# Editing a nanobody against a Sphingobium ABM domain-containing protein

The target was an ABM domain-containing protein from Sphingobium, and the sequence used may represent one domain of it. The binding site spanned a helical surface and neighbouring strands, mixing hydrophobic and charged side chains.

Target sequence: MAEDMILIDVALTTTEANRGALVSLLGQTVAGSEAEPGCATYRATVALDDPLKFHILELWESESAYLAHCKGAPLARFLEQLPGCGTIVSINRRTGPFQPYEKKA

Starting nanobody: QVQLVESGGGSVQAGGSLRLSCAASGNTLYIDIIGWFRQAPGKEREGVAALDLSDGSTYYADSVKGRFTVSLDNAKNTVYLQMNSLKPEDTALYYCAAIYDFVAPNWPNEDQYSYWGQGTQVTVSA

All structures and binding effects described here were computed, and none was measured. Residues are numbered sequentially along each chain, without an antibody numbering scheme. Each variant was made from, and compared with, the best design so far, termed the template.

## A104G and Y115H

Combining A104G and Y115H in CDR3 was predicted to weaken binding greatly, and the variant had no reliable pose. Ala104 and Tyr115 had only grazed the target's Arg93 and Ala76, respectively. Such light contacts hardly explain the result, although glycine may have loosened the loop.

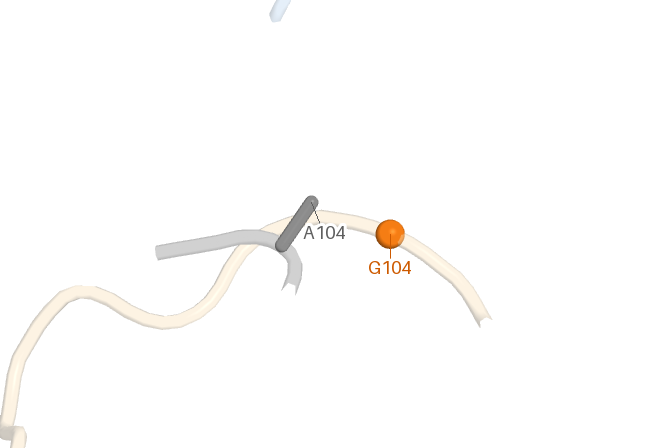
A104G overlaid on the template's pose, with no target residue near enough to draw; close-ups show old side chains in gray, new ones in orange and target residues in blue. These views use one predicted model apiece and draw its polar contacts as dashes; the text follows the consensus of the predictions, so the two can differ.

## N27Y and Y30E

With the CDR1 edits N27Y and Y30E, predicted affinity fell sharply and placement became uncertain. Asn27 had hydrogen-bonded to the backbone of the target's Leu79, while Tyr30 lay against Leu79 and Ile88. Tyrosine may have been too long for that bond, and a carboxylate would suit the hydrophobic patch poorly.

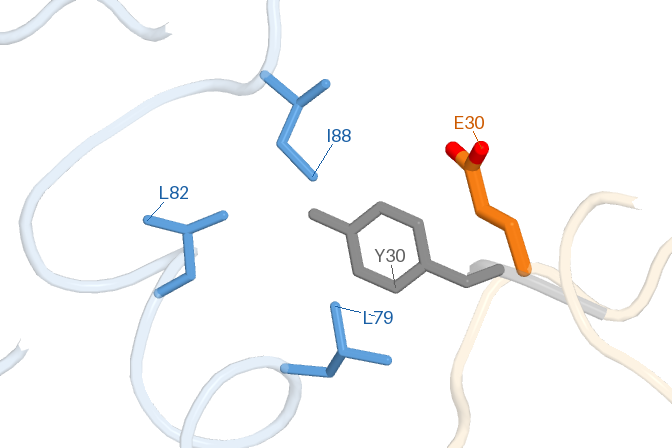
Y30E overlaid on the template's pose, near target Leu79, Leu82 and Ile88.

## Y100F and D111Y

The CDR3 variant Y100F, D111Y was a far poorer predicted binder, lacking a dependable pose. Tyr100 had rested on the target's Cys70, Leu75 and Leu79, and the backbone of Asp111 had hydrogen-bonded to target Lys71. Either the lost hydroxyl or the replacement of an acid near lysine could have mattered.

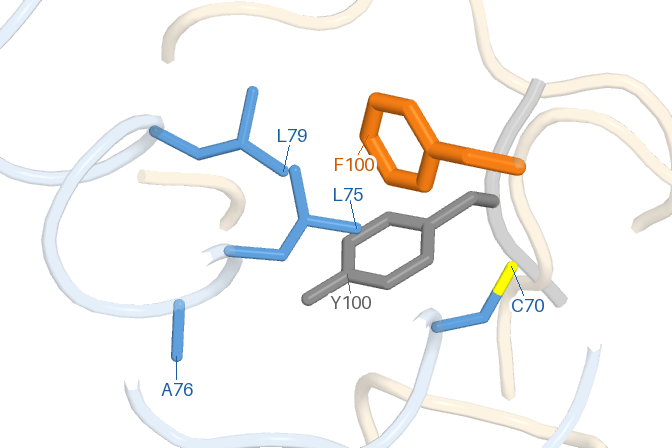
Y100F with target Cys70, Leu75, Ala76 and Leu79.

## F102W and D111Y

Pairing F102W with D111Y also underperformed badly in silico, giving no convincing complex. Phe102 of CDR3 had nestled against the target's Leu75, Leu79 and Ile91, where a larger indole might not fit. Because D111Y recurred, it remained an equally plausible cause.

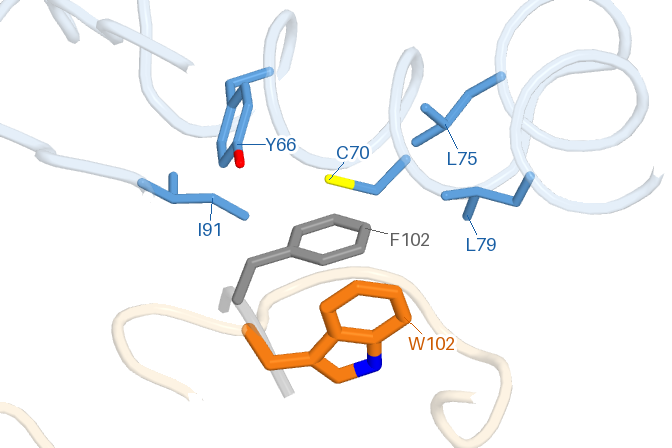
F102W with target Tyr66, Cys70, Leu75, Leu79 and Ile91.

## A104P and Q112Y

The CDR3 edits A104P and Q112Y were predicted to strengthen binding greatly, and this variant became the template. Pro104 packed against the target's Arg93, which alanine had only brushed. Tyr112 kept glutamine's contact with target Leu67 and added both packing and a hydrogen bond with Glu63.

Nearby, the binder's Phe102 gained a backbone hydrogen bond to target Tyr66, and its Val103 met target Cys70. Proline may have stiffened the loop while tyrosine supplied a ring with a polar tip, but their contributions were not separated.

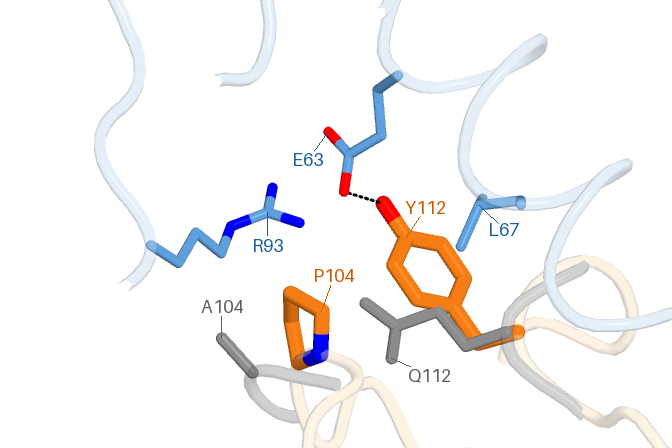
Q112Y and A104P with target Glu63, Leu67 and Arg93.

## Y112R and Y115P

Carrying Y112R and Y115P, the nanobody was much less likely to bind, by the model, and could not be placed reliably. Arginine might pair with the target's Glu63, but lacks the ring that had covered Leu67. Tyr115 had scarcely reached target Ala76, so any harm from proline probably involved the backbone.

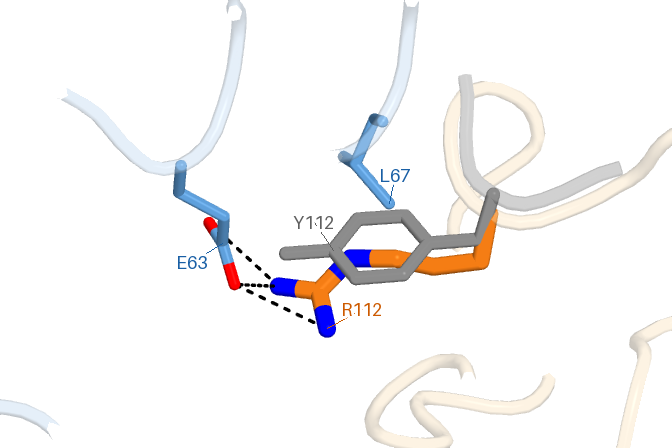
Y112R with target Glu63 and Leu67.

## Y30F, D101W and W107F

Predicted affinity dropped steeply with Y30F, D101W and W107F, leaving no trustworthy pose. Phenylalanine retained the ring that had met the target's Leu79 and Ile88, and neither Asp101 nor Trp107 of CDR3 had made a stable target contact. The contacts did not explain the loss, though Trp107 may have supported the loop internally.

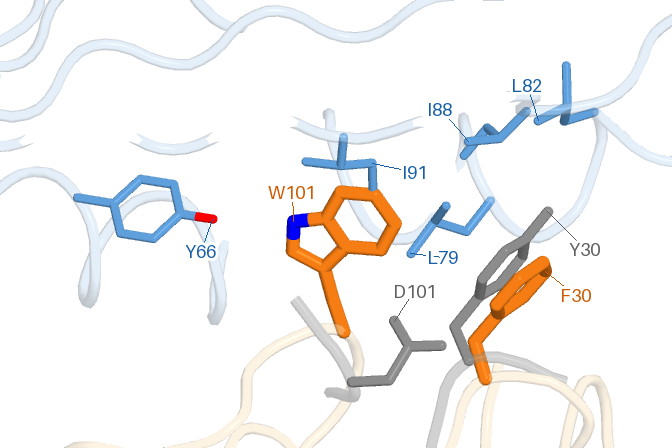
D101W and Y30F overlaid on the template's pose, near target Tyr66, Leu79, Leu82, Ile88 and Ile91.

## F102W and P104A

Together, F102W and P104A made a much poorer predicted binder with an unresolved pose. The edits enlarged the ring seated on the target's Leu75, Leu79 and Ile91 and removed the proline beside Arg93. Crowding or a looser loop could account for this.

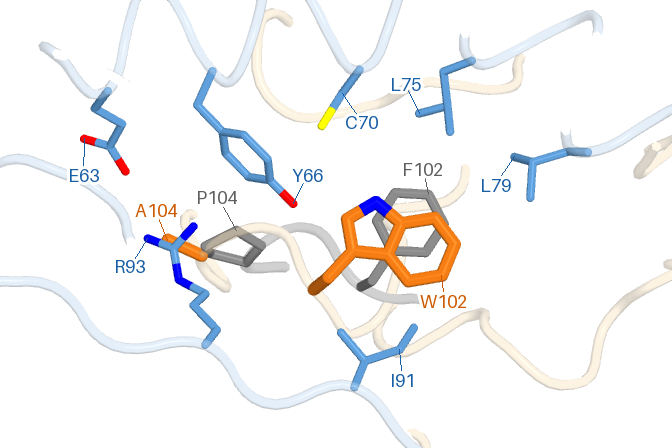
F102W and P104A with target Glu63, Tyr66, Cys70, Leu75, Leu79, Ile91 and Arg93.

## D32K, F102W and P108S

The variant D32K, F102W, P108S underperformed severely in silico, again without a credible pose. Of the replaced residues, only Phe102 had consistently touched the target. Tryptophan there had now fared badly with different partners, suggesting a size limit, although it was never tested alone.

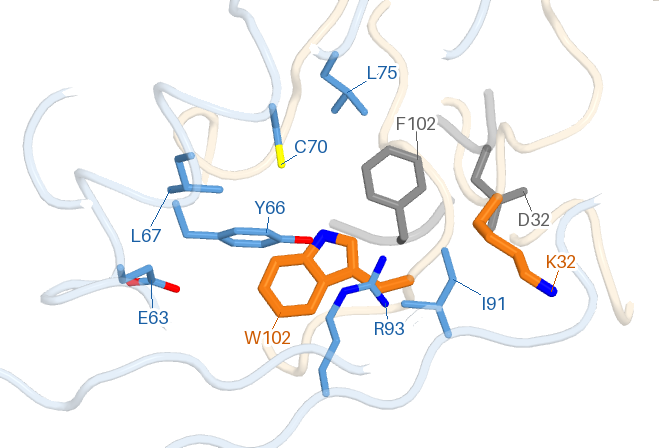
F102W and D32K with target Glu63, Tyr66, Leu67, Cys70, Leu75, Ile91 and Arg93.

## N27V, Y113D and Y115W

Introducing N27V, Y113D and Y115W was predicted to weaken binding drastically, and no dependable complex emerged. Valine lacks the amide through which Asn27 had bonded to the target's Leu79 backbone. Tyr113 and Tyr115 had only skimmed target Lys71 and Ala76, but may have helped shape the end of CDR3.

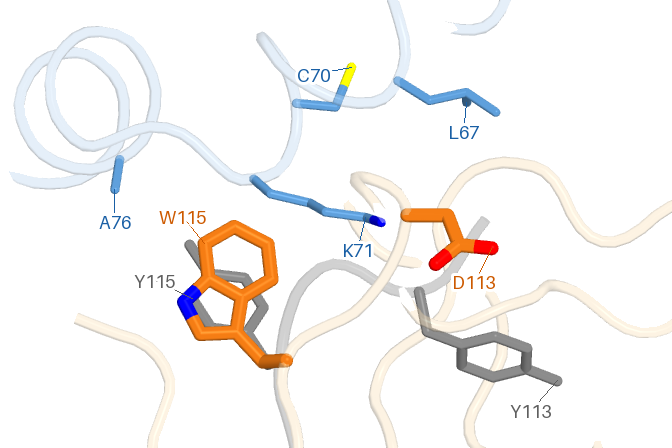
Y115W and Y113D overlaid on the template's pose, near target Leu67, Cys70, Lys71 and Ala76.

## Y30F, D32R and S54R

With Y30F, D32R and S54R, predicted affinity rose, and the variant became the template. Phe30 lay on the target's Leu79 and Ile88 as tyrosine had, so the hydroxyl appeared dispensable. Positions 32 in CDR1 and 54 in CDR2 made no lasting target contact before or after. The contacts left the gain unexplained, although added positive charge might complement this acidic target.

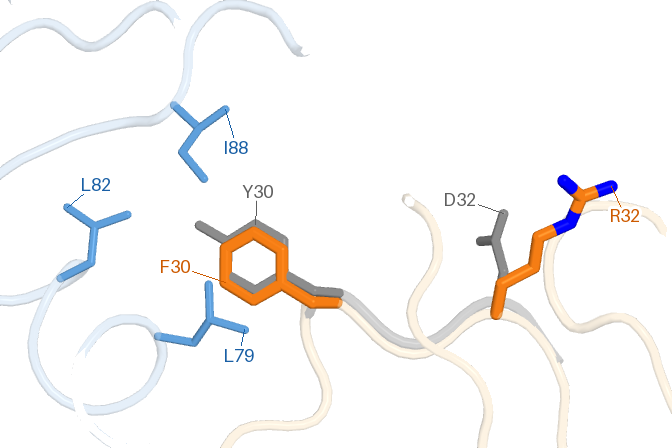
Y30F and D32R with target Leu79, Leu82 and Ile88.

## N27R and Y112H

The edits N27R and Y112H yielded a poorer predicted binder. Arg27 packed against the target's Glu80 and hydrogen-bonded to its backbone, replacing the bond to Leu79. His112 still touched target Leu67 but lost Glu63, perhaps being too short. The backbone bond from the binder's Asp111 to target Lys71 also disappeared.

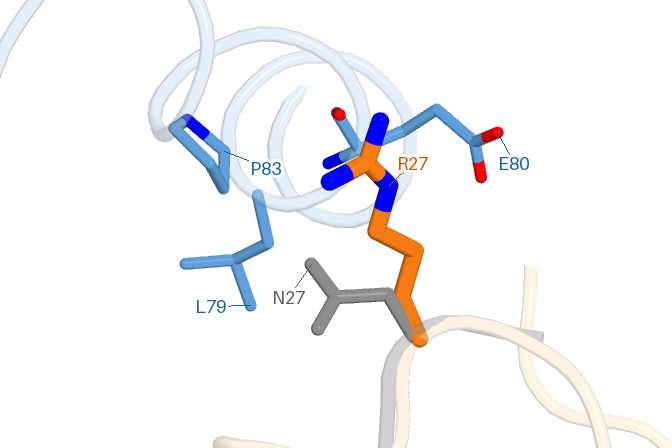
N27R with target Leu79, Glu80 and Pro83.

## F30K, Y100H and Y113H

By the model, F30K, Y100H and Y113H made binding far less likely, with no reliable placement. Phe30 had covered the target's Leu79 and Ile88, and Tyr100 its Cys70 and Leu79, whereas Tyr113 only grazed Lys71. Charged or more polar replacements probably suited the hydrophobic surface poorly.

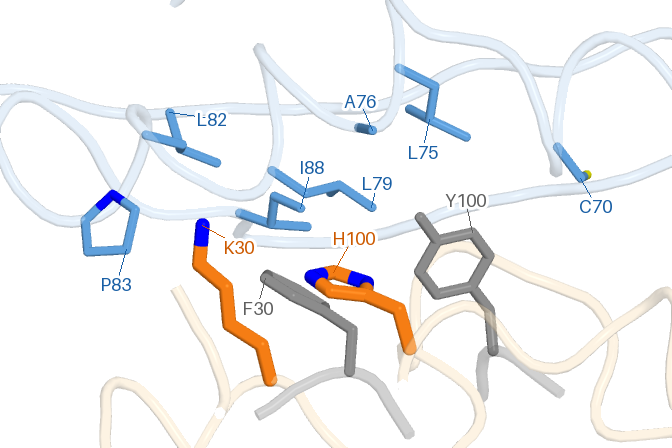
Y100H and F30K with target Cys70, Leu75, Ala76, Leu79, Leu82, Pro83 and Ile88.

## F30L and Y100K

Predicted affinity fell heavily with F30L and Y100K, and the pose was uncertain. Both rings flanking the target's Leu79 were removed. Leucine preserved hydrophobicity, so lysine's charge near target Cys70 and Leu79 seemed the likelier liability, though neither edit was isolated.

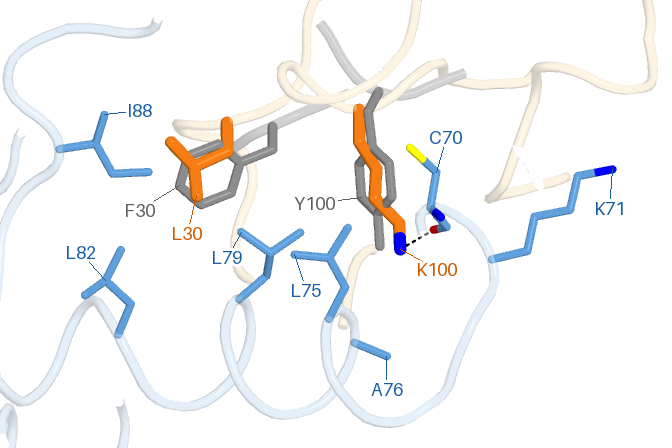
Y100K and F30L with target Cys70, Lys71, Leu75, Ala76, Leu79, Leu82 and Ile88.

## F30Y and D101W

The variant F30Y, D101W outperformed the template in silico and replaced it. Unlike aspartate, Trp101 reached the target's strand residues Ile88 and Ile91. The restored Tyr30 kept target Leu79 but gave up Ile88, while Tyr100 regained target Leu75. The indole's added hydrophobic coverage plausibly drove the gain. D101W had fared badly alongside Y30F and W107F, so that earlier loss probably reflected its partners or the earlier template.

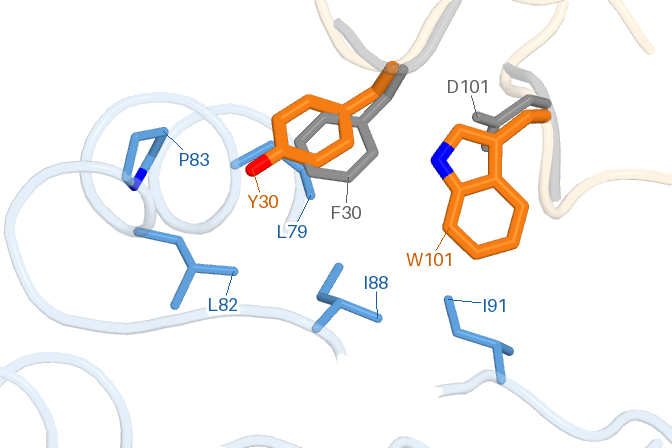
F30Y and D101W with target Leu79, Leu82, Pro83, Ile88 and Ile91.

## L29I, Y30N and Y115G

Applying L29I, Y30N and Y115G was predicted to weaken binding markedly. Position 29 still made no stable contact, Asn30 only brushed the target's Leu79, and Gly115 lost the faint contact with target Ala76. The binder's Gln1 and Asn27 lost their hydrogen bonds to target Glu80 and Leu79, and Phe102 took over target Cys70 from Tyr100. Removing the rings may have unsettled this edge of the interface.

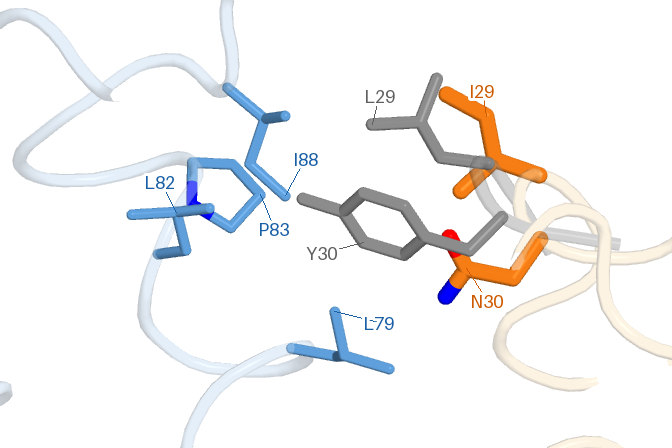
Y30N and L29I with target Leu79, Leu82, Pro83 and Ile88.

## L29N and S114G

With L29N and S114G, the nanobody was a poorer predicted binder. Position 29 remained without a steady contact. Ser114 of CDR3 had hydrogen-bonded to the backbone of the target's Cys70, whereas glycine, lacking a hydroxyl, merely grazed Lys71. Tyr30 gained a bond to the target's Leu79 backbone, apparently too little compensation, as Gln1 also lost its bond to target Glu80 and Tyr100 its packing on Leu75.

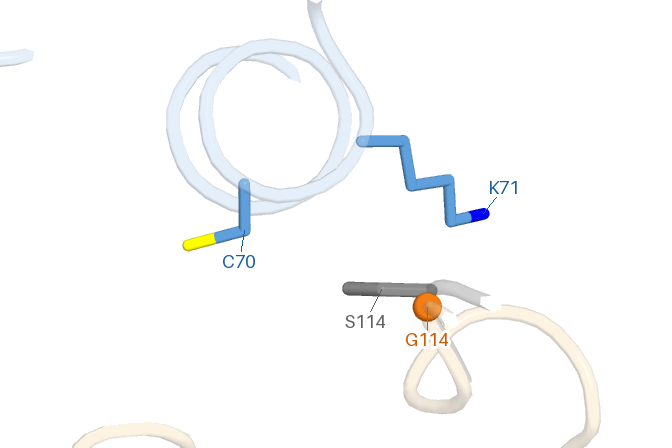
S114G with target Cys70 and Lys71.

## F102Y and Y112F

The exchange F102Y, Y112F underperformed greatly in silico and gave no reliable pose. It added a hydroxyl to the ring facing the target's Leu75, Leu79 and Ile91, and removed the one suited to bonding with Glu63. Either mismatch could have been responsible.

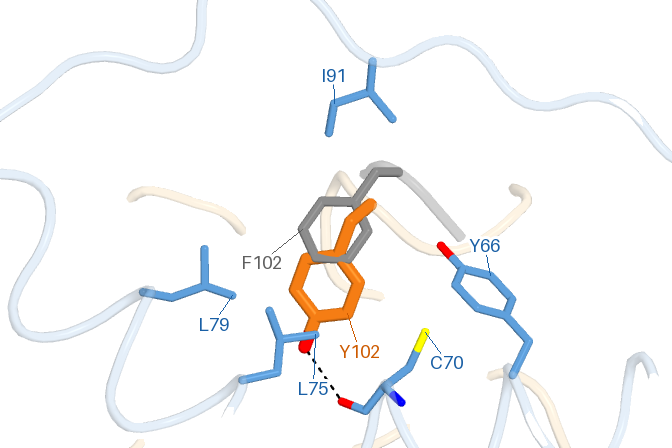
F102Y with target Tyr66, Cys70, Leu75, Leu79 and Ile91.

## The final design and the target's preferences

The best design was the F30Y, D101W variant, which differed from the start by D32R, S54R, D101W, A104P and Q112Y. It was a far better predicted binder than the starting nanobody, with a confidently modelled interface.

Final sequence: QVQLVESGGGSVQAGGSLRLSCAASGNTLYIRIIGWFRQAPGKEREGVAALDLRDGSTYYADSVKGRFTVSLDNAKNTVYLQMNSLKPEDTALYYCAAIYWFVPPNWPNEDYYSYWGQGTQVTVSA

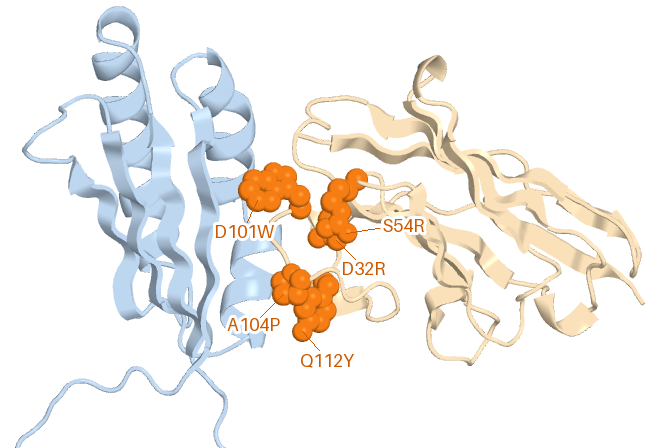
The final complex, with the target in pale blue, the binder in pale orange and side chains differing from the start as orange spheres.

The predictions favored aromatic coverage of the target's Cys70, Leu75, Leu79, Ile88 and Ile91, supplied by the binder's Tyr100, Trp101, Phe102 and tyrosine or phenylalanine at position 30. They also favored Pro104 against target Arg93 and Tyr112 spanning target Leu67 and Glu63. Short polar side chains, Asn27 and Ser114, suited the target's backbone at Leu79 and Cys70, while the backbones of Gln1 and Asp111 bonded to target Glu80 and Lys71. Arg32 and Arg54 were retained without a clear contact role.

The predictions disfavored charged or smaller polar residues at binder positions 30 and 100, anything larger than phenylalanine at 102, and replacement of Asn27, Asp111, Tyr112, Ser114 or Tyr115. Because every variant combined edits, these preferences remained inferences about individual positions.